# A nanobody against a cyclic nucleotide-binding domain

Let's begin with the surface our nanobody covers: a patch of strands and loops, bordered by helices, on a cyclic nucleotide-binding domain-containing protein from Chloroflexota. Every structure and outcome here is a model's prediction, and none is an experimental measurement.

The target: MLITVELVMLLKTVSIFAETPEDLLAEVAGLLEEEDVAAGTPIIRKGEHGDCMYIIASGEVRVHDGEHTITYLGERDVVGEMALLDAEPRNADVTASQDSVLLKLNQEAFYELLSRHPEVTRGILKVLARRLRAMTQHAD

The starting nanobody: QVQLQESGGGLVQAGGSLRLSCAASGNTYFIPKIGWYRQAPGKEREFVAAINPGGRTFYADSVKGRFTISRDNAKNTVYLQMNSLKPEDTAVYYCASILQDYWGQGTQVTVSS

Predicted complex (target, then binder):
Amino acid sequence: MLITVELVMLLKTVSIFAETPEDLLAEVAGLLEEEDVAAGTPIIRKGEHGDCMYIIASGEVRVHDGEHTITYLGERDVVGEMALLDAEPRNADVTASQDSVLLKLNQEAFYELLSRHPEVTRGILKVLARRLRAMTQHAD
Amino acid sequence: QVQLQESGGGLVQAGGSLRLSCAASGNTYFIPKIGWYRQAPGKEREFVAAINPGGRTFYADSVKGRFTISRDNAKNTVYLQMNSLKPEDTAVYYCASILQDYWGQGTQVTVSS
Repeated sequence: MLITVELVMLLKTVSIFAETPEDLLAEVAGLLEEEDVAAGTPIIRKGEHGDCMYIIASGEVRVHDGEHTITYLGERDVVGEMALLDAEPRNADVTASQDSVLLKLNQEAFYELLSRHPEVTRGILKVLARRLRAMTQHAD
Repeated sequence: QVQLQESGGGLVQAGGSLRLSCAASGNTYFIPKIGWYRQAPGKEREFVAAINPGGRTFYADSVKGRFTISRDNAKNTVYLQMNSLKPEDTAVYYCASILQDYWGQGTQVTVSS
């Protein structure tokens, strides 16, 4: 089991939280649910509605579309962070390639926290604005 | 916005070594997860290796033990050391930032028997 300091350190690696005050990351850390998954376990299925994000505390997962590997994610990587913000279908499959420990943050608990702490929402909006500007620069 | 430039490709004999470089420039507020991909003629682009900002590395099974990915944060550069090269490693190699869908122009690696 990870302690709050370790959880806050992991949350700092999540890009949507880059502008979130550290004391409020401790509040987010309190919402994380630890899950052990065996190698081969499907975690996210393409096309399903996503309502949670995962942080990989240990192990490794494969991001794929059918048999085609898109990438691997491991310790300190995040999967599904946009599902916290927008309930859209998952765009890829994610399967544990090794025994892994995941930290799950569900959308419902997260929205309740946002309602109490608009500073977190403001930080997320800053990050999203930066991402949008970066994307429009590619339209040249 | 991150811009990526590969270098270090070339012609090498089987069993040889080559080191590819991927220099990142531009807005680097987020140090991205950088990956190497390769595409041989007539084949789909395939994952080769990746390194996350924390230094954790990942490899396709076909290159484990032969290729090593590393990064130099002071130079904003990611390297792919390719040892024990085989003719089947012949491809155009691309570096990419997957989260931002940014790709380099590619560098040709040709391994002759």

Numbering is sequential along each chain, without an antibody numbering scheme. All mutations are in the binder, and I'll flag target residues as such.

At the outset, framework residues Y37 and F47 meet the target's I70 to Y72 stretch, with K33 of CDR1 alongside. CDR2 contributes N52, R56 and F58, near the target's E60 and E75. This design is our first running best.

## 1. K33->W + N52->H + Y102->L

K33->W + N52->H + Y102->L is a far poorer predicted binder than the start. K33 originally bonds to the target's Y72 backbone and D77, and N52 to its E75 backbone, while Y102 in CDR3 has no steady partner. The variant has no reliable placement, so crowding by the new rings is only a guess.

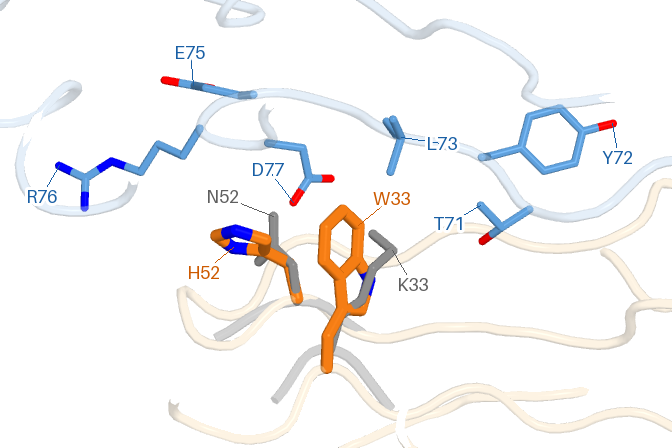
K33->W and N52->H overlaid on the earlier pose near target Y72, E75 and D77, with old side chains gray, new ones orange and target residues blue. In every panel, a dashed line is a polar contact in that particular model; the discussion ignores those that don't recur across predictions.

## 2. N52->P + R56->S + F58->M

These CDR2 mutations are predicted to impair binding severely, and the model cannot settle on a pose. R56 normally forms a salt bridge with target E60 and a hydrogen bond to its G59 backbone, while F58 rests against its E60 and Y72 to G74. Losing that charge, that ring and the N52 amide together may be too much.

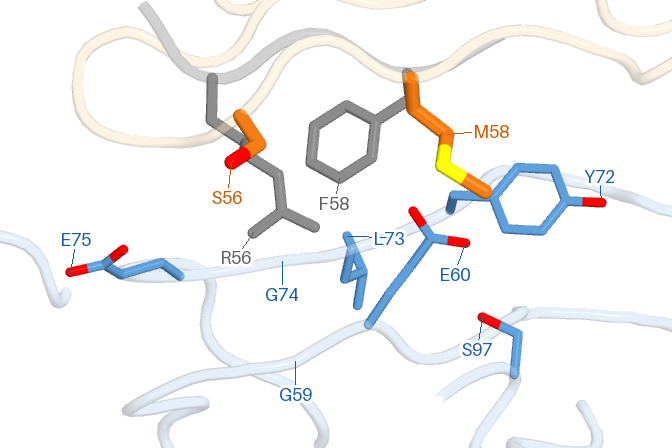
F58->M and R56->S overlaid on the earlier pose, beside target G59, E60 and Y72.

## 3. F58->W

F58->W performs about like the start in silico. Tryptophan keeps the contact with target Y72, L73 and G74 and hydrogen-bonds to its E60. A larger aromatic evidently fits, but we keep the starting design.

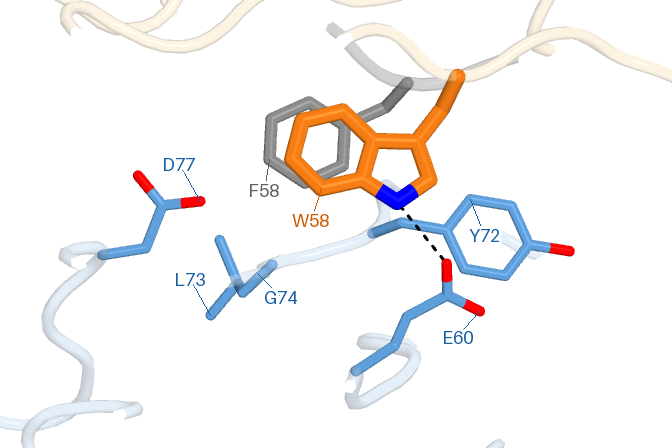
F58->W with target E60, Y72, L73 and G74.

## 4. K33->H

K33->H is expected to be a much stronger binder, and becomes the running best. Histidine gives up the salt bridge to target D77, keeps the Y72 backbone bond and L73 contact, and adds target T71. Binder F47 also gains target T69. I infer that a compact polar ring seats against this strand better than a long, flexible lysine.

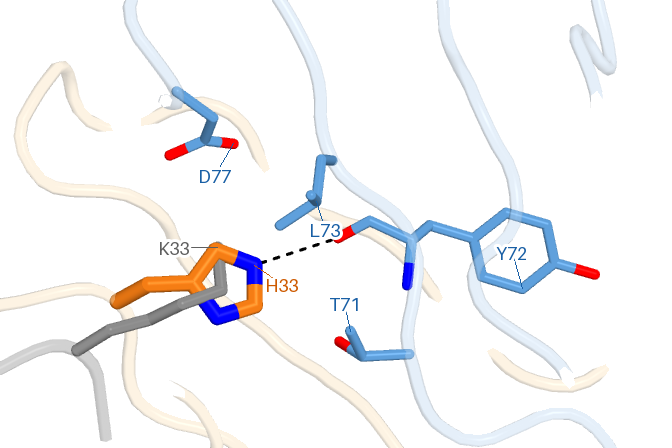
K33->H with target T71, Y72, L73 and D77.

## 5. R56->H + F58->T + I98->F

This variant underperforms the running best by a wide margin in silico. H56 and T58 both hydrogen-bond to target E60, but the salt bridge and G59 backbone bond disappear, and position 58 covers less surface. In CDR3, where I98 only grazes target I70, phenylalanine lies against target V63, I70 and T71. That apparently cannot offset the CDR2 losses.

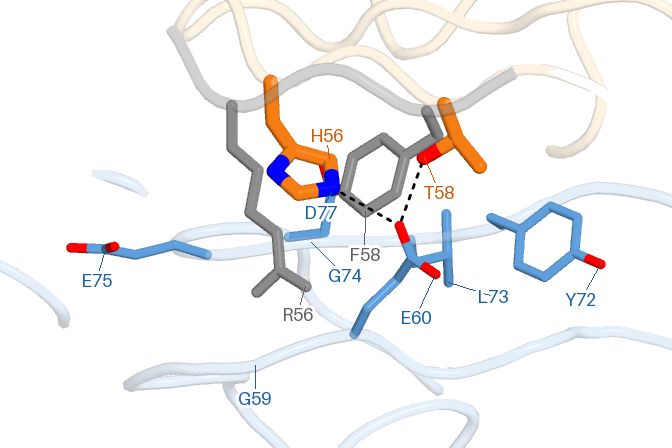
R56->H and F58->T with target G59, E60, Y72 and G74.

## 6. A50->G + R56->G + F58->V + I98->V

With these smaller side chains we get a far poorer predicted binder. G56 loses arginine's bonds, V58 loses target G74, and G50 drops a faint contact with target T71. The pose shifts: V98 meets target I70 and T71, and CDR1 reaches a target helix, but H33 and Y37 lose their backbone hydrogen bonds. The new contacts seem a poor exchange.

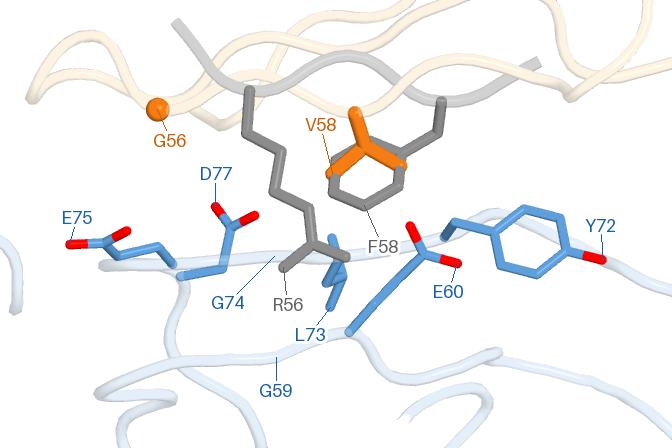
F58->V and R56->G with target G59, E60, Y72 and G74.

## 7. N27->Q + R56->N + F58->K

This combination is expected to be a much weaker binder, and yields no dependable pose. N27 in CDR1 has no steady contact to lose, so suspicion falls on CDR2. Asparagine cannot form a salt bridge with target E60, and lysine offers target Y72 no flat ring.

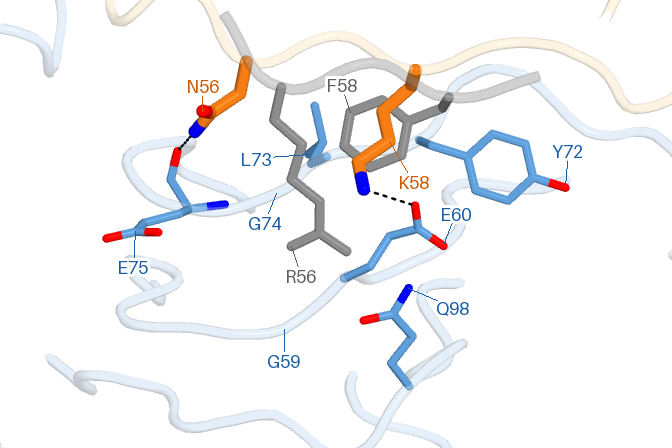
F58->K and R56->N with target G59, E60 and Y72.

## 8. N27->Y + N52->Q + F58->L

Here the mutations are predicted to impair binding sharply, and the placement is uncertain. In the running best, N52 hydrogen-bonds to target D77 and the E75 backbone. Glutamine's extra length might spoil that geometry, or leucine might cover F58's patch poorly. We cannot separate these effects from that of the new tyrosine.

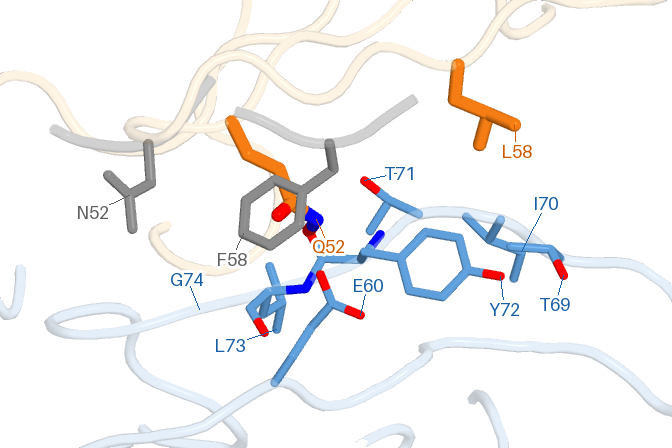
N52->Q and F58->L with target E60, Y72, L73 and G74.

## 9. Y29->I + P32->E + G54->F

This variant outperforms the running best in silico, and all three mutations carry forward. None of the old residues has a steady target contact. Now F54 in CDR2 lies against target T13 and R76, while in CDR1, I29 skims target A134 and E32 stays unengaged. N52 loses its bond to the target's E75 backbone. The added aromatic surface is a plausible explanation, though it is not tested alone.

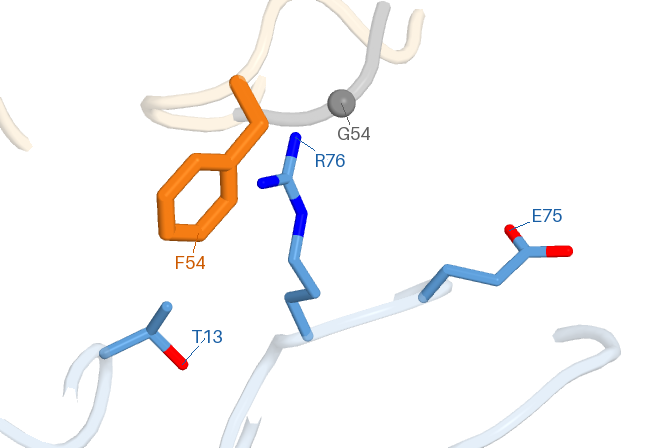
G54->F with target T13, E75 and R76.

## 10. N27->L + I29->D + F54->E + F58->S

The result is a far poorer predicted binder, without a trustworthy pose. Leucine cannot make N27's current hydrogen bond to target Q137, and both CDR2 rings are gone. The two new carboxylates may also be unwelcome on approaching a site containing target E60, E75 and D77.

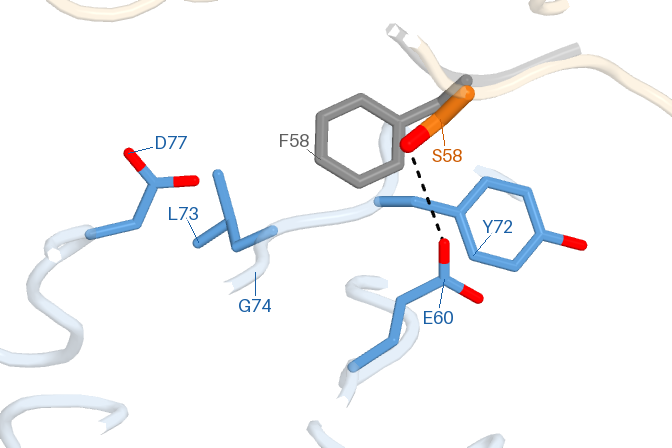
F58->S with target E60, Y72, L73 and G74.

## 11. N27->T + I29->K + Y102->L

These mutations leave predicted binding essentially unchanged, and we do not keep them. The bond to target Q137 goes, as do light contacts with its A134 and M135. Binder I98 leaves target T71, while N52 regains the target's E75 backbone. These helix contacts look dispensable.

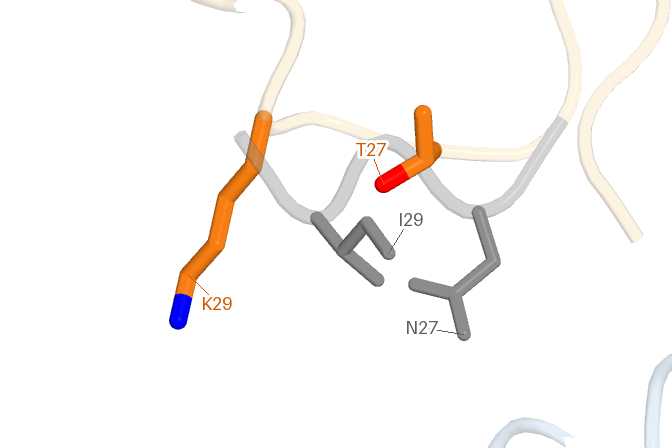
N27->T and I29->K, with the old binder laid onto the new pose and no target residue close enough to draw.

## 12. I29->T + R56->K + F58->L

This variant is expected to be a much weaker binder. R56 here forms salt bridges with target E60 and E75 and bonds to its G59 backbone; lysine merely leans on its G74. L58 loses target G74, and T29 loses target A134, although N52 recovers its backbone bond. Charge alone may not replace arginine's reach and branched tip, but the accompanying mutations leave that unproven.

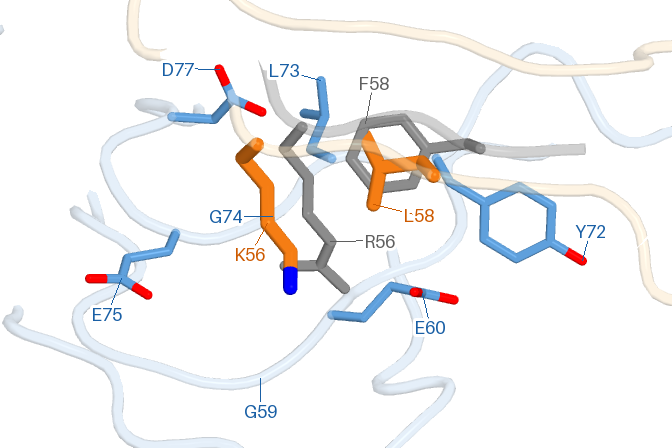
F58->L and R56->K with target G59, E60, G74 and E75.

## 13. Q100->L

Q100->L ties with the running best in silico and is set aside. In CDR3, glutamine only brushes target M135, and leucine finds no steady partner. Again N52 regains its backbone bond while I98 leaves target T71. Position 100 appears peripheral.

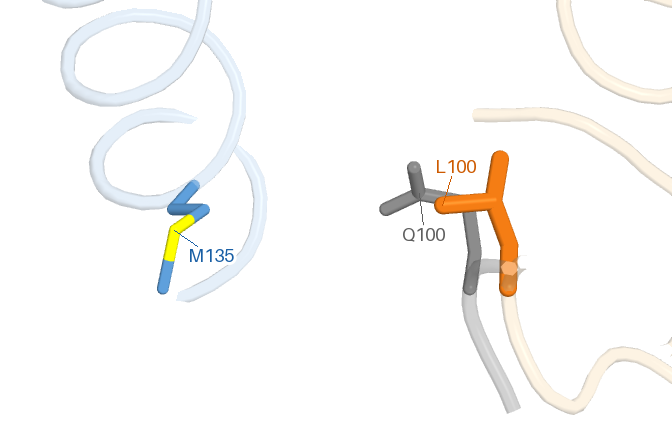
Q100->L with target M135.

## 14. P53->A + F54->W + F58->W + Q100->L

This combination is a better predicted binder and becomes the running best. W54 keeps target T13 and R76, and W58 adds a hydrogen bond to target E60 while retaining its patch. A53 drops a faint contact with target D77, N52 sits less snugly against that aspartate, and L100 still grazes target M135. F58->W and Q100->L were each neutral alone, so the gain may come from positions 53 and 54, or from the combination.

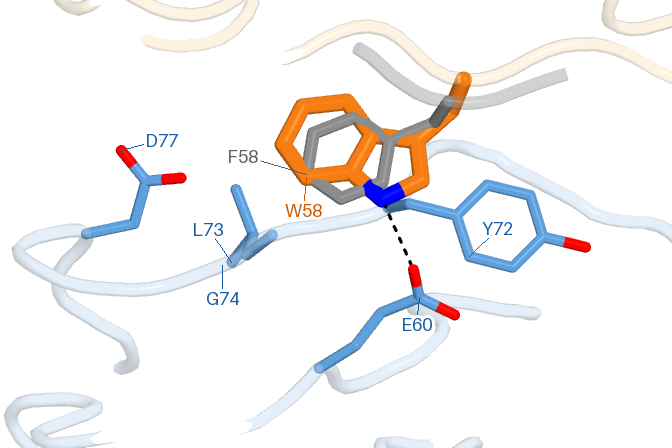
F58->W with target E60, Y72, L73 and G74.

## 15. N27->W + I29->E + F30->M + N52->K

These mutations are predicted to impair binding greatly, so the running best stands. K52 replaces a hydrogen bond to target D77 with a salt bridge, but W54 loses target R76. In CDR1, W27 reaches target H138, while light contacts with target R131 and A134 vanish. The longer lysine may disturb CDR2, though the contacts do not settle the cause.

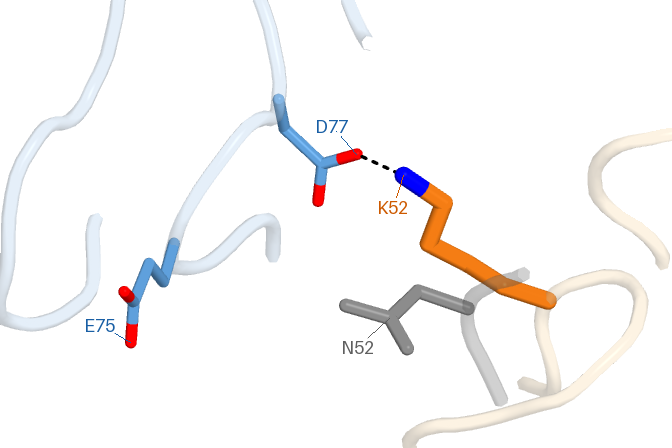
N52->K with target E75 and D77.

## What this target wants from a binder

The overall best is variant 14, a far better predicted binder than the start. It carries Y29->I + P32->E + K33->H + P53->A + G54->W + F58->W + Q100->L.

Its sequence: QVQLQESGGGLVQAGGSLRLSCAASGNTIFIEHIGWYRQAPGKEREFVAAINAWGRTWYADSVKGRFTISRDNAKNTVYLQMNSLKPEDTAVYYCASILLDYWGQGTQVTVSS

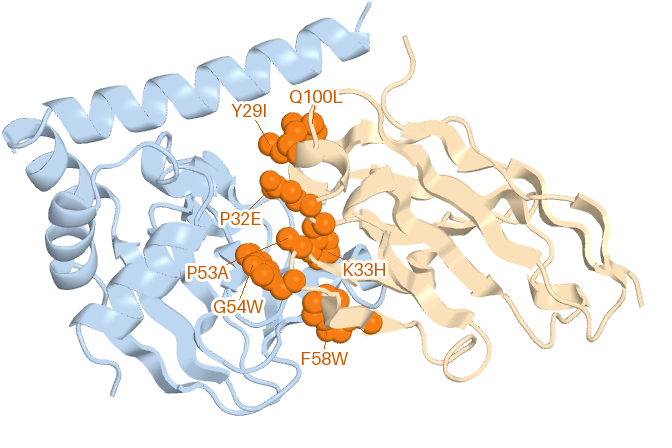
The whole final complex, with the target pale blue, the binder pale orange and side chains that differ from the start as orange spheres.

The predictions favor a binder seated along the target's T69 to L73 strand. Histidine at binder position 33 is the one gain traced to a single mutation. Beside it, Y37 bonds to the target's backbone and F47 covers the strand, though neither is varied here.

In CDR2, they favor asparagine at 52 facing target D77, an aromatic at 54 against target T13 and R76, arginine at 56 for target G59 and E60, and phenylalanine or tryptophan at 58 over target Y72 to G74. Binder positions 27, 29, 100 and 102 look more forgiving.

They argue against replacing N52 or R56, or removing the ring at 58. Every such variant fares much worse, although each carries other mutations too. And as positions 33 and 52 suggest, a salt bridge to target D77 is no guarantee of a better predicted binder.